# Side-chain edits in a minibinder against a Bacillales DUF1659 domain-containing protein

Target sequence: MAQAILAQSTLRLVFETGVDVKGEPIFKSKTFTNLKKEATPDQMHQAAIALAALCVDPLTSVERNDRSEILG

Starting binder, 78 residues: LSARERAKVKRQADEAGKVPASKQKGAFHHDDYSDEEAVALLLLVALRRGDTRTIGAFAAVFSDELMTRLMRDARALQ

A model of the two together, with the target as the first chain:
Amino acid sequence: MAQAILAQSTLRLVFETGVDVKGEPIFKSKTFTNLKKEATPDQMHQAAIALAALCVDPLTSVERNDRSEILG
Amino acid sequence: LSARERAKVKRQADEAGKVPASKQKGAFHHDDYSDEEAVALLLLVALRRGDTRTIGAFAAVFSDELMTRLMRDARALQ
């Protein structure tokens, strides 16, 4: 029977760094790859807030990306 | 961290220590630091402030290998 095994989780912080010539926001991101697989959304959010607290640009979103291997 | 990266982190943490914690918003730009440098900087700042809550939050999220390395670096710079 096939199973999905979580192989990697990444944490992506998205910051608003300015506006373009049309007045639309410009976003940039920073990605962290050395995460515990069992990290919860609450834990990731708290870590992201701490990382963003000293940053000049406002944090607009926190994203988790998971890659799973399918084994069977 | 390399010796260059540790010196960079220490300089920024020293600058952060010149103002009260309540006034430190916006002390660095996210583009200026790699992911490990950013974590190390915040660990060093937390160590200097006795902020065990932030250290715990990072320990819950980042791998034990990374935390061990960066905590060692941060303690040496404290």

The site on this DUF1659 protein spans a helix bearing Ala47, Ala50, Leu51 and Leu54, strands bearing Phe15, Lys28, Lys30 and Phe32, and loops around Asn34 and Cys55. The binder meets it with its second and third helices and the neighboring loops, which form backbone hydrogen bonds to the target.

All structures and binding changes here come from computation, not measurement. Each variant is compared with the template, the best design so far, and its edits are carried forward only if it becomes the new template.

## His30→Phe and Ser63→Tyr

Together, His30→Phe and Ser63→Tyr are predicted to diminish binding. In the binder's loops, Phe30 reaches target Leu51 and Cys55 but gives up histidine's hydrogen bond to target Asp57, while Tyr63 spreads over target Asn34 through Lys36. The salt bridge from binder Asp64 to target Lys36 disappears. Either edit could be responsible.

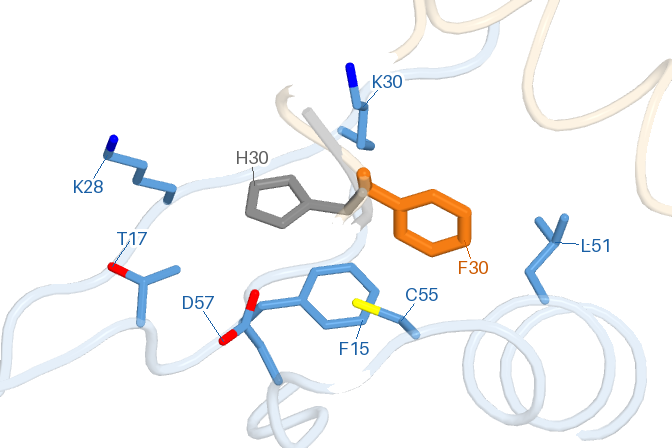
His30→Phe, with the old side chain gray, the new one orange, and target residues including Phe15, Cys55 and Asp57 blue. The close-ups each come from a single predicted structure, whose polar contacts are dashed; the text goes by what most predictions agree on, which may be fewer bonds.

## Ala57→Ser

Ala57→Ser is predicted to be neutral. Alanine in the third helix rests against target Gln46, whereas serine only grazes it, suggesting that this contact matters little.

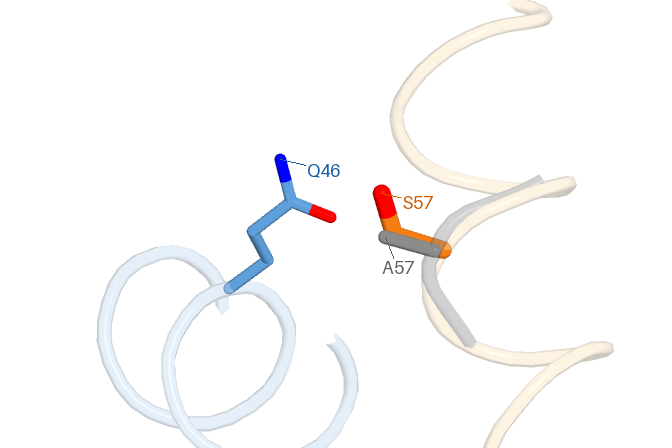
Ala57→Ser beside target Gln46.

## Asp35→Phe and Val61→Glu

With Asp35→Phe and Val61→Glu, predicted affinity falls sharply. Binder Phe35, in the second helix, keeps the contact with target Phe32 and adds Thr33. In the third helix, Glu61 trades valine's contacts with target Gln43 and Ala47 for Leu35 and Ala39. A charge in these nonpolar surroundings is plausibly costly, though the edit is not tested alone.

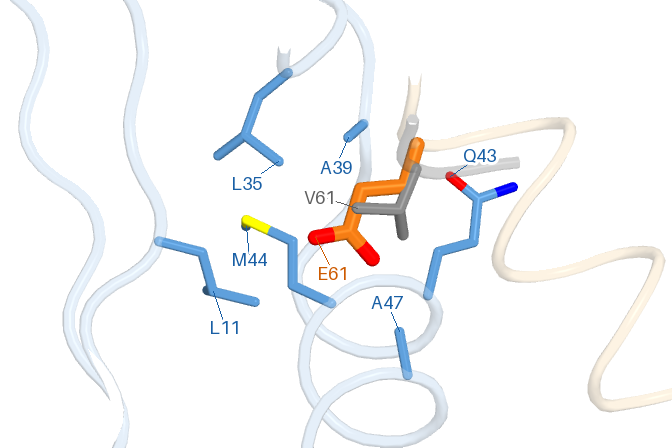
Val61→Glu among target Leu35, Ala39, Gln43, Met44 and Ala47.

## Phe28→Gln and Phe62→Lys

Phe28→Gln with Phe62→Lys is expected to reduce affinity greatly. In the template's loops, Phe28 covers target Leu54 and Cys55, and Phe62 covers target Phe32 and Leu35. The variant cannot be placed reliably on the target, so its contacts are unknown, but polar replacements probably suit these hydrophobic patches poorly.

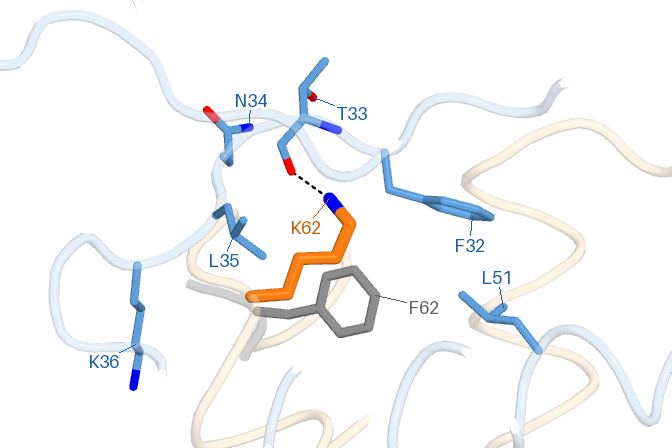
Phe62→Lys with target Phe32, Leu35 and Leu51.

## Leu66→Pro

For Leu66→Pro, the predicted effect is negative. Both side chains touch target Asn34, but binder Phe58 loses its contacts with target Ala50 and Leu51. Proline restricts the backbone and lacks an amide hydrogen, so it may disturb the fourth helix, where it sits, and the packing nearby.

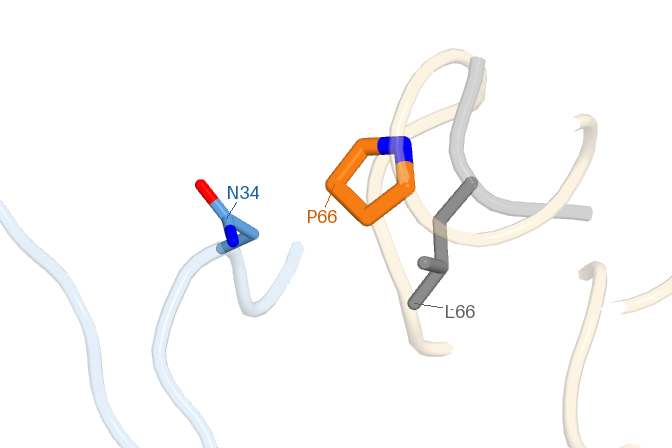
Leu66→Pro next to target Asn34.

## Phe28→Ile and His30→Ile

The pair Phe28→Ile and His30→Ile is predicted to boost binding. Binder Ile28 preserves the packing against target Leu54 and Cys55, along with its backbone hydrogen bonds. Binder Ile30 loses the bond to target Asp57 but lies against Phe15, Lys30 and Cys55. Branched aliphatic side chains may fit this surface better than rings, although neither edit can be credited separately. This variant becomes the template.

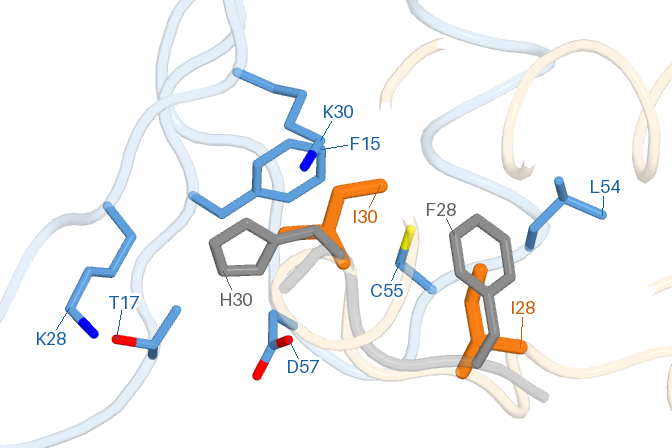
Phe28→Ile and His30→Ile with target Phe15, Lys30, Leu54 and Cys55.

## Ile28→Ser and Ile30→Glu

Ile28→Ser plus Ile30→Glu is predicted to be strongly deleterious. Neither new residue holds a stable contact, the binder shifts, and backbone hydrogen bonds to target Leu54 and Lys30 vanish. The isoleucines' hydrophobic packing probably helps keep this loop aligned.

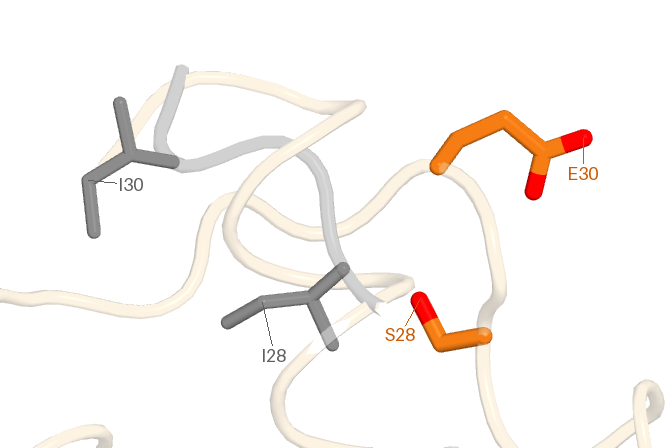
Ile28→Ser and Ile30→Glu, with the old binder superimposed on the new pose.

## Phe58→Met and Ser63→Lys

With Phe58→Met and Ser63→Lys, predicted affinity rises. Met58, in the binder's third helix, retains target Ala47 and Leu51 while releasing Ala50. Binder Lys63 keeps the backbone hydrogen bond to target Asn34 and extends its packing to Leu35, perhaps through the hydrocarbon stretch that makes up much of a lysine. Both edits enter the template.

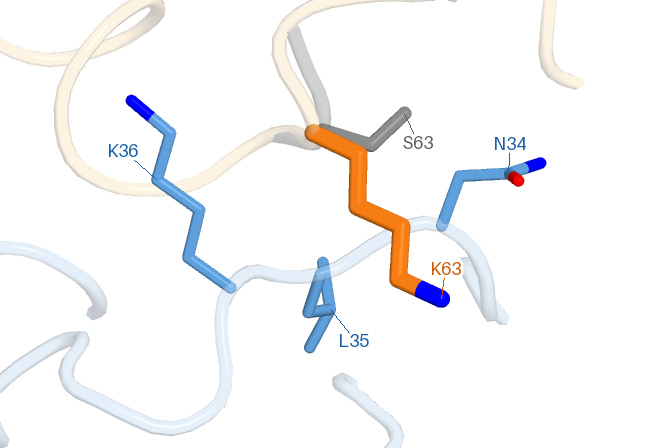
Ser63→Lys alongside target Asn34, Leu35 and Lys36.

## Lys63→Ser

On its own, Lys63→Ser is expected to reduce affinity. Serine hydrogen-bonds to the backbone of target Asn34 but no longer reaches Leu35, and binder Asp31 loses its salt bridge to target Lys28. This reversal isolates position 63, supporting a contribution from lysine in this template while leaving the value of binder Met58 unsettled.

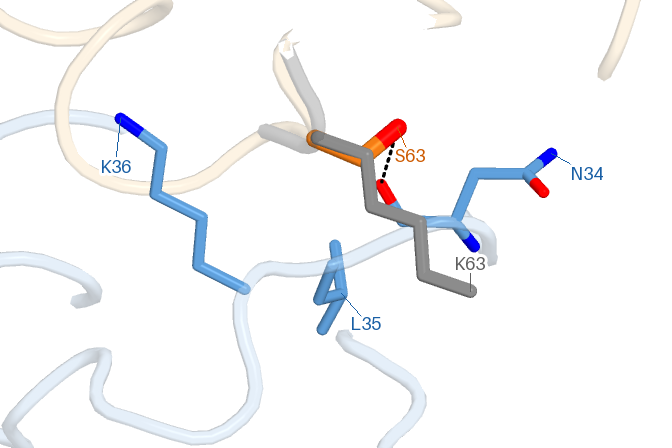
Lys63→Ser alongside target Asn34, Leu35 and Lys36.

## Leu42→His and Arg53→Thr

Leu42→His and Arg53→Thr together have a negative predicted effect. Leu42, in the binder's second helix, lies against target Ala50, Leu51 and Leu54. Histidine keeps much of that packing and adds hydrogen bonds to the target backbone, which may not repay the cost of burying a polar ring. In the third helix, Thr53 loses arginine's glancing contact with target Gln46 and could also contribute.

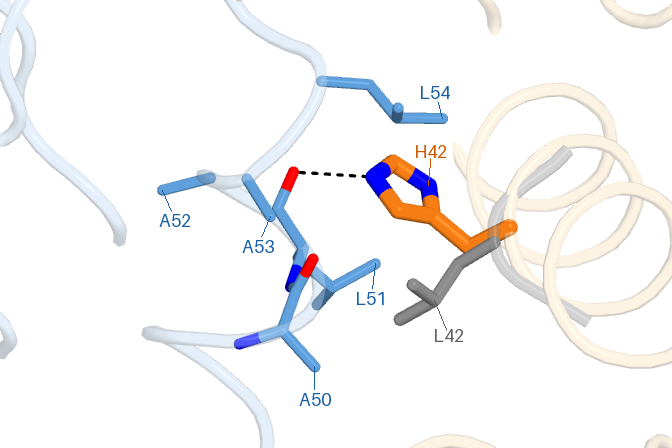
Leu42→His facing target Ala50, Leu51 and Leu54.

## Leu66→Ser

Leu66→Ser is predicted to diminish binding. Leucine packs against target Asn34, which serine only brushes. Since proline keeps that contact and also fares worse, leucine may offer both packing and helix stability.

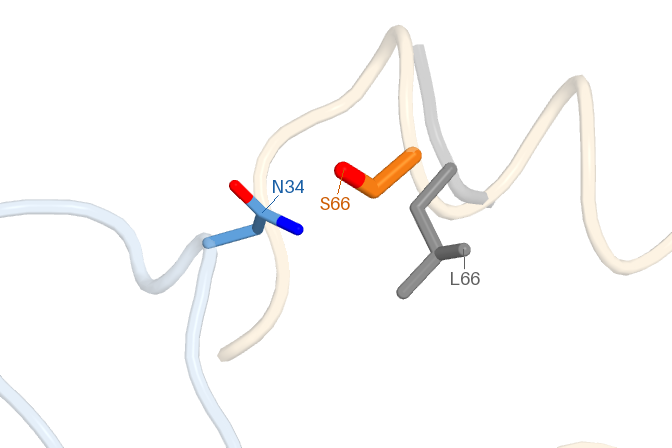
Leu66→Ser next to target Asn34.

## Ala38→Ile

Ala38→Ile is expected to enhance affinity. Alanine in the second helix scarcely reaches target Leu51 and Leu54, whereas isoleucine settles against target Lys30 and Phe32. Binder Phe62 also gains contact with target Leu51. The larger hydrophobic side chain appears to fill unused space, and the edit joins the template.

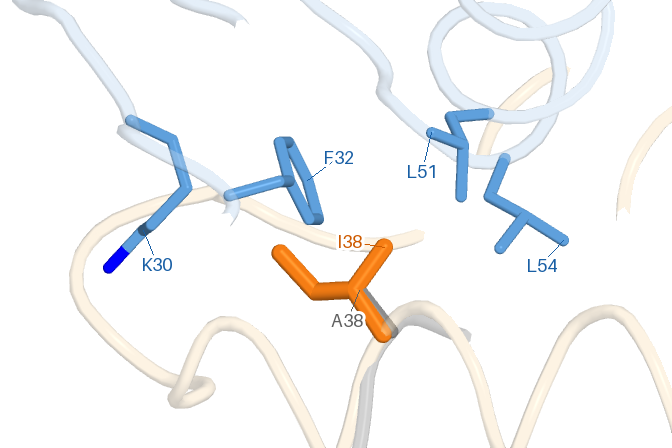
Ala38→Ile among target Lys30, Phe32, Leu51 and Leu54.

## Lys25→Met and Val61→Trp

For Lys25→Met with Val61→Trp, the predicted effect is strongly negative. Binder loop position 25 only skims target Ala53, before and after. Binder Trp61 reaches target Leu11, Phe32 and Leu35, but binder Met58 loses target Ala47 and Leu51, and binder Ile38 loses target Phe32. The bulky ring may make its contacts by displacing its neighbors.

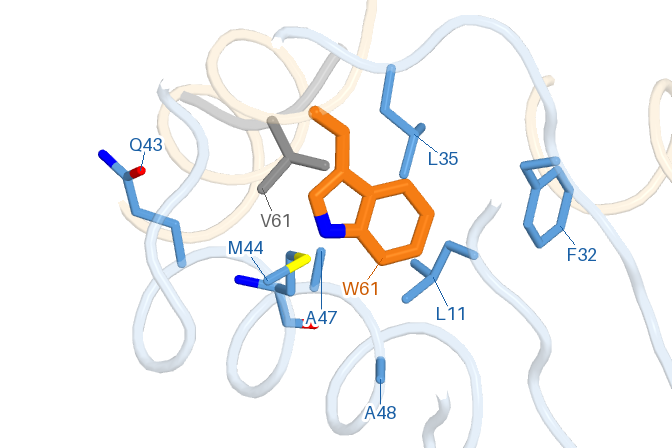
Val61→Trp among target Leu11, Phe32, Leu35 and Ala47.

## Asp35→Leu and Val61→Tyr

Combining Asp35→Leu and Val61→Tyr makes predicted affinity fall steeply. Binder Leu35 touches target Phe32, as aspartate does. Binder Tyr61 adds contacts including target Leu11 and Met44, while binder Ile38 and Phe62 part from target Phe32 and Leu51, respectively. Crowding at 61 is again plausible, though the accompanying edit may share the blame.

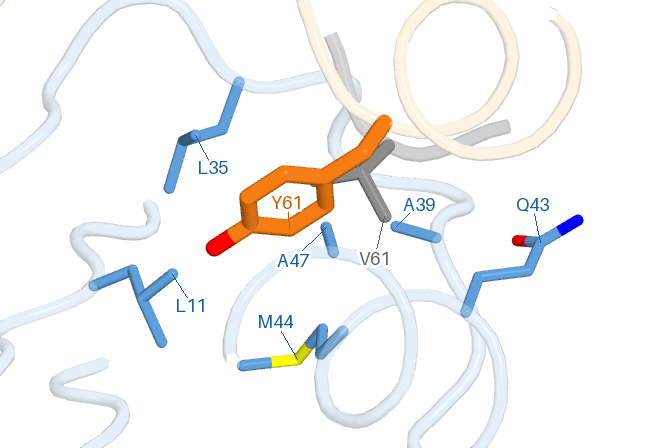
Val61→Tyr among target Leu11, Leu35, Met44 and Ala47.

## Asp35→Ser and Lys63→Ser

Asp35→Ser with Lys63→Ser leaves predicted affinity about the same, so the template stays. Binder Ser63 again falls short of target Leu35, while binder Ser35 adds packing against target Lys30 and a hydrogen bond to the backbone of target Thr31. These gains may offset the loss of lysine, although the template has also changed since that edit was tried alone.

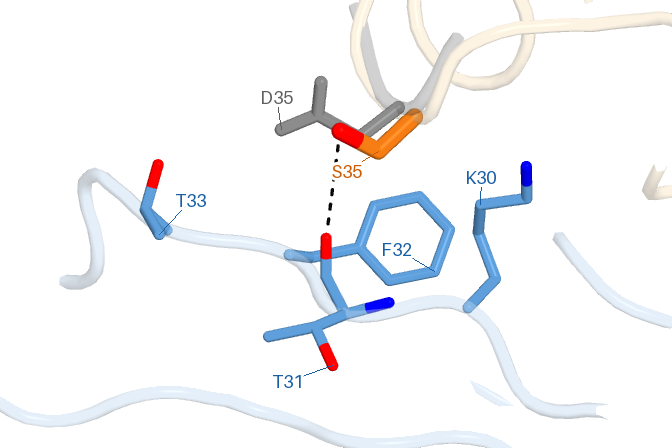
Asp35→Ser beside target Lys30, Thr31, Phe32 and Thr33.

## Val61→Ala

The predicted effect of Val61→Ala is neutral. Alanine gives up packing against target Gln43 and Ala47 but preserves the backbone hydrogen bond to target Lys36. Valine's packing may be dispensable, or balanced by new hydrogen bonds from binder Asp35 to target Thr33.

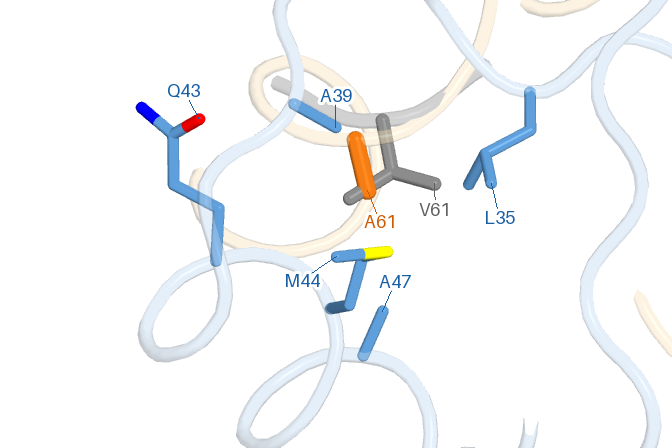
Val61→Ala with target Leu35, Gln43, Met44 and Ala47.

## Ile38→Arg and Lys63→Trp

Ile38→Arg and Lys63→Trp are jointly predicted to be highly deleterious. Binder Arg38 loses isoleucine's contact with target Phe32 and brings a positive charge close to target Lys30. Binder Trp63 keeps the backbone bond to target Asn34 but packs against Lys36 in place of Leu35. Charge repulsion is a likely contributor, though tryptophan's part cannot be separated.

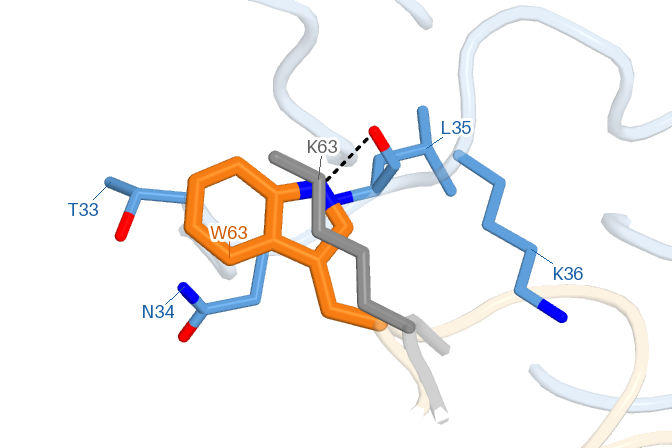
Lys63→Trp alongside target Thr33, Asn34, Leu35 and Lys36.

## The final design and what the target wants

The best design carries Phe28→Ile, His30→Ile, Ala38→Ile, Phe58→Met and Ser63→Lys. Its interface is modelled with confidence, and it is predicted to bind far better than the start.

Final binder: LSARERAKVKRQADEAGKVPASKQKGAIHIDDYSDEEIVALLLLVALRRGDTRTIGAMAAVFKDELMTRLMRDARALQ

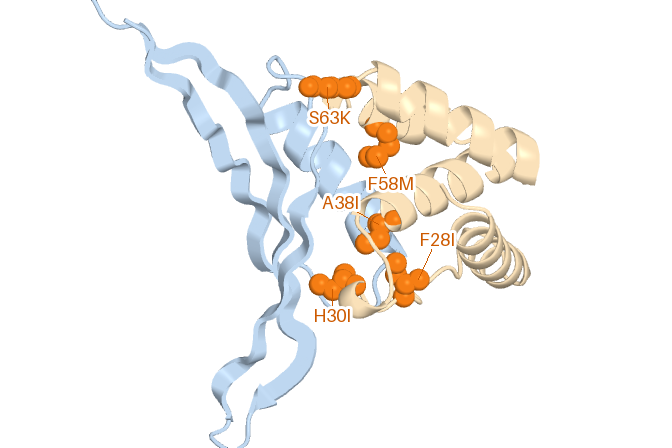
The final complex, with the target pale blue, the binder pale orange and side chains that differ from the start as orange spheres.

The predictions favor hydrophobic packing framed by backbone hydrogen bonds. Isoleucines at binder positions 28 and 30 suit the surface around target Phe15, Leu54 and Cys55, and another at 38 suits target Lys30 and Phe32. Binder Leu42, Met58 and Phe62 continue this nonpolar face around target Leu51. Near target Asn34, the preferred binder residues are leucine at 66 and lysine at 63, although serine at 63 is tolerated alongside serine at 35. Binder position 61 appears to need only a small nonpolar side chain, valine or alanine.

The predictions disfavor proline or serine at binder position 66. On the less direct evidence of paired edits, they also argue against large rings or a negative charge at 61, a positive charge at 38, and polar replacements at 28, 30, 42 and 62. Added bulk is favored where it fills a gap and leaves the neighboring packing largely intact.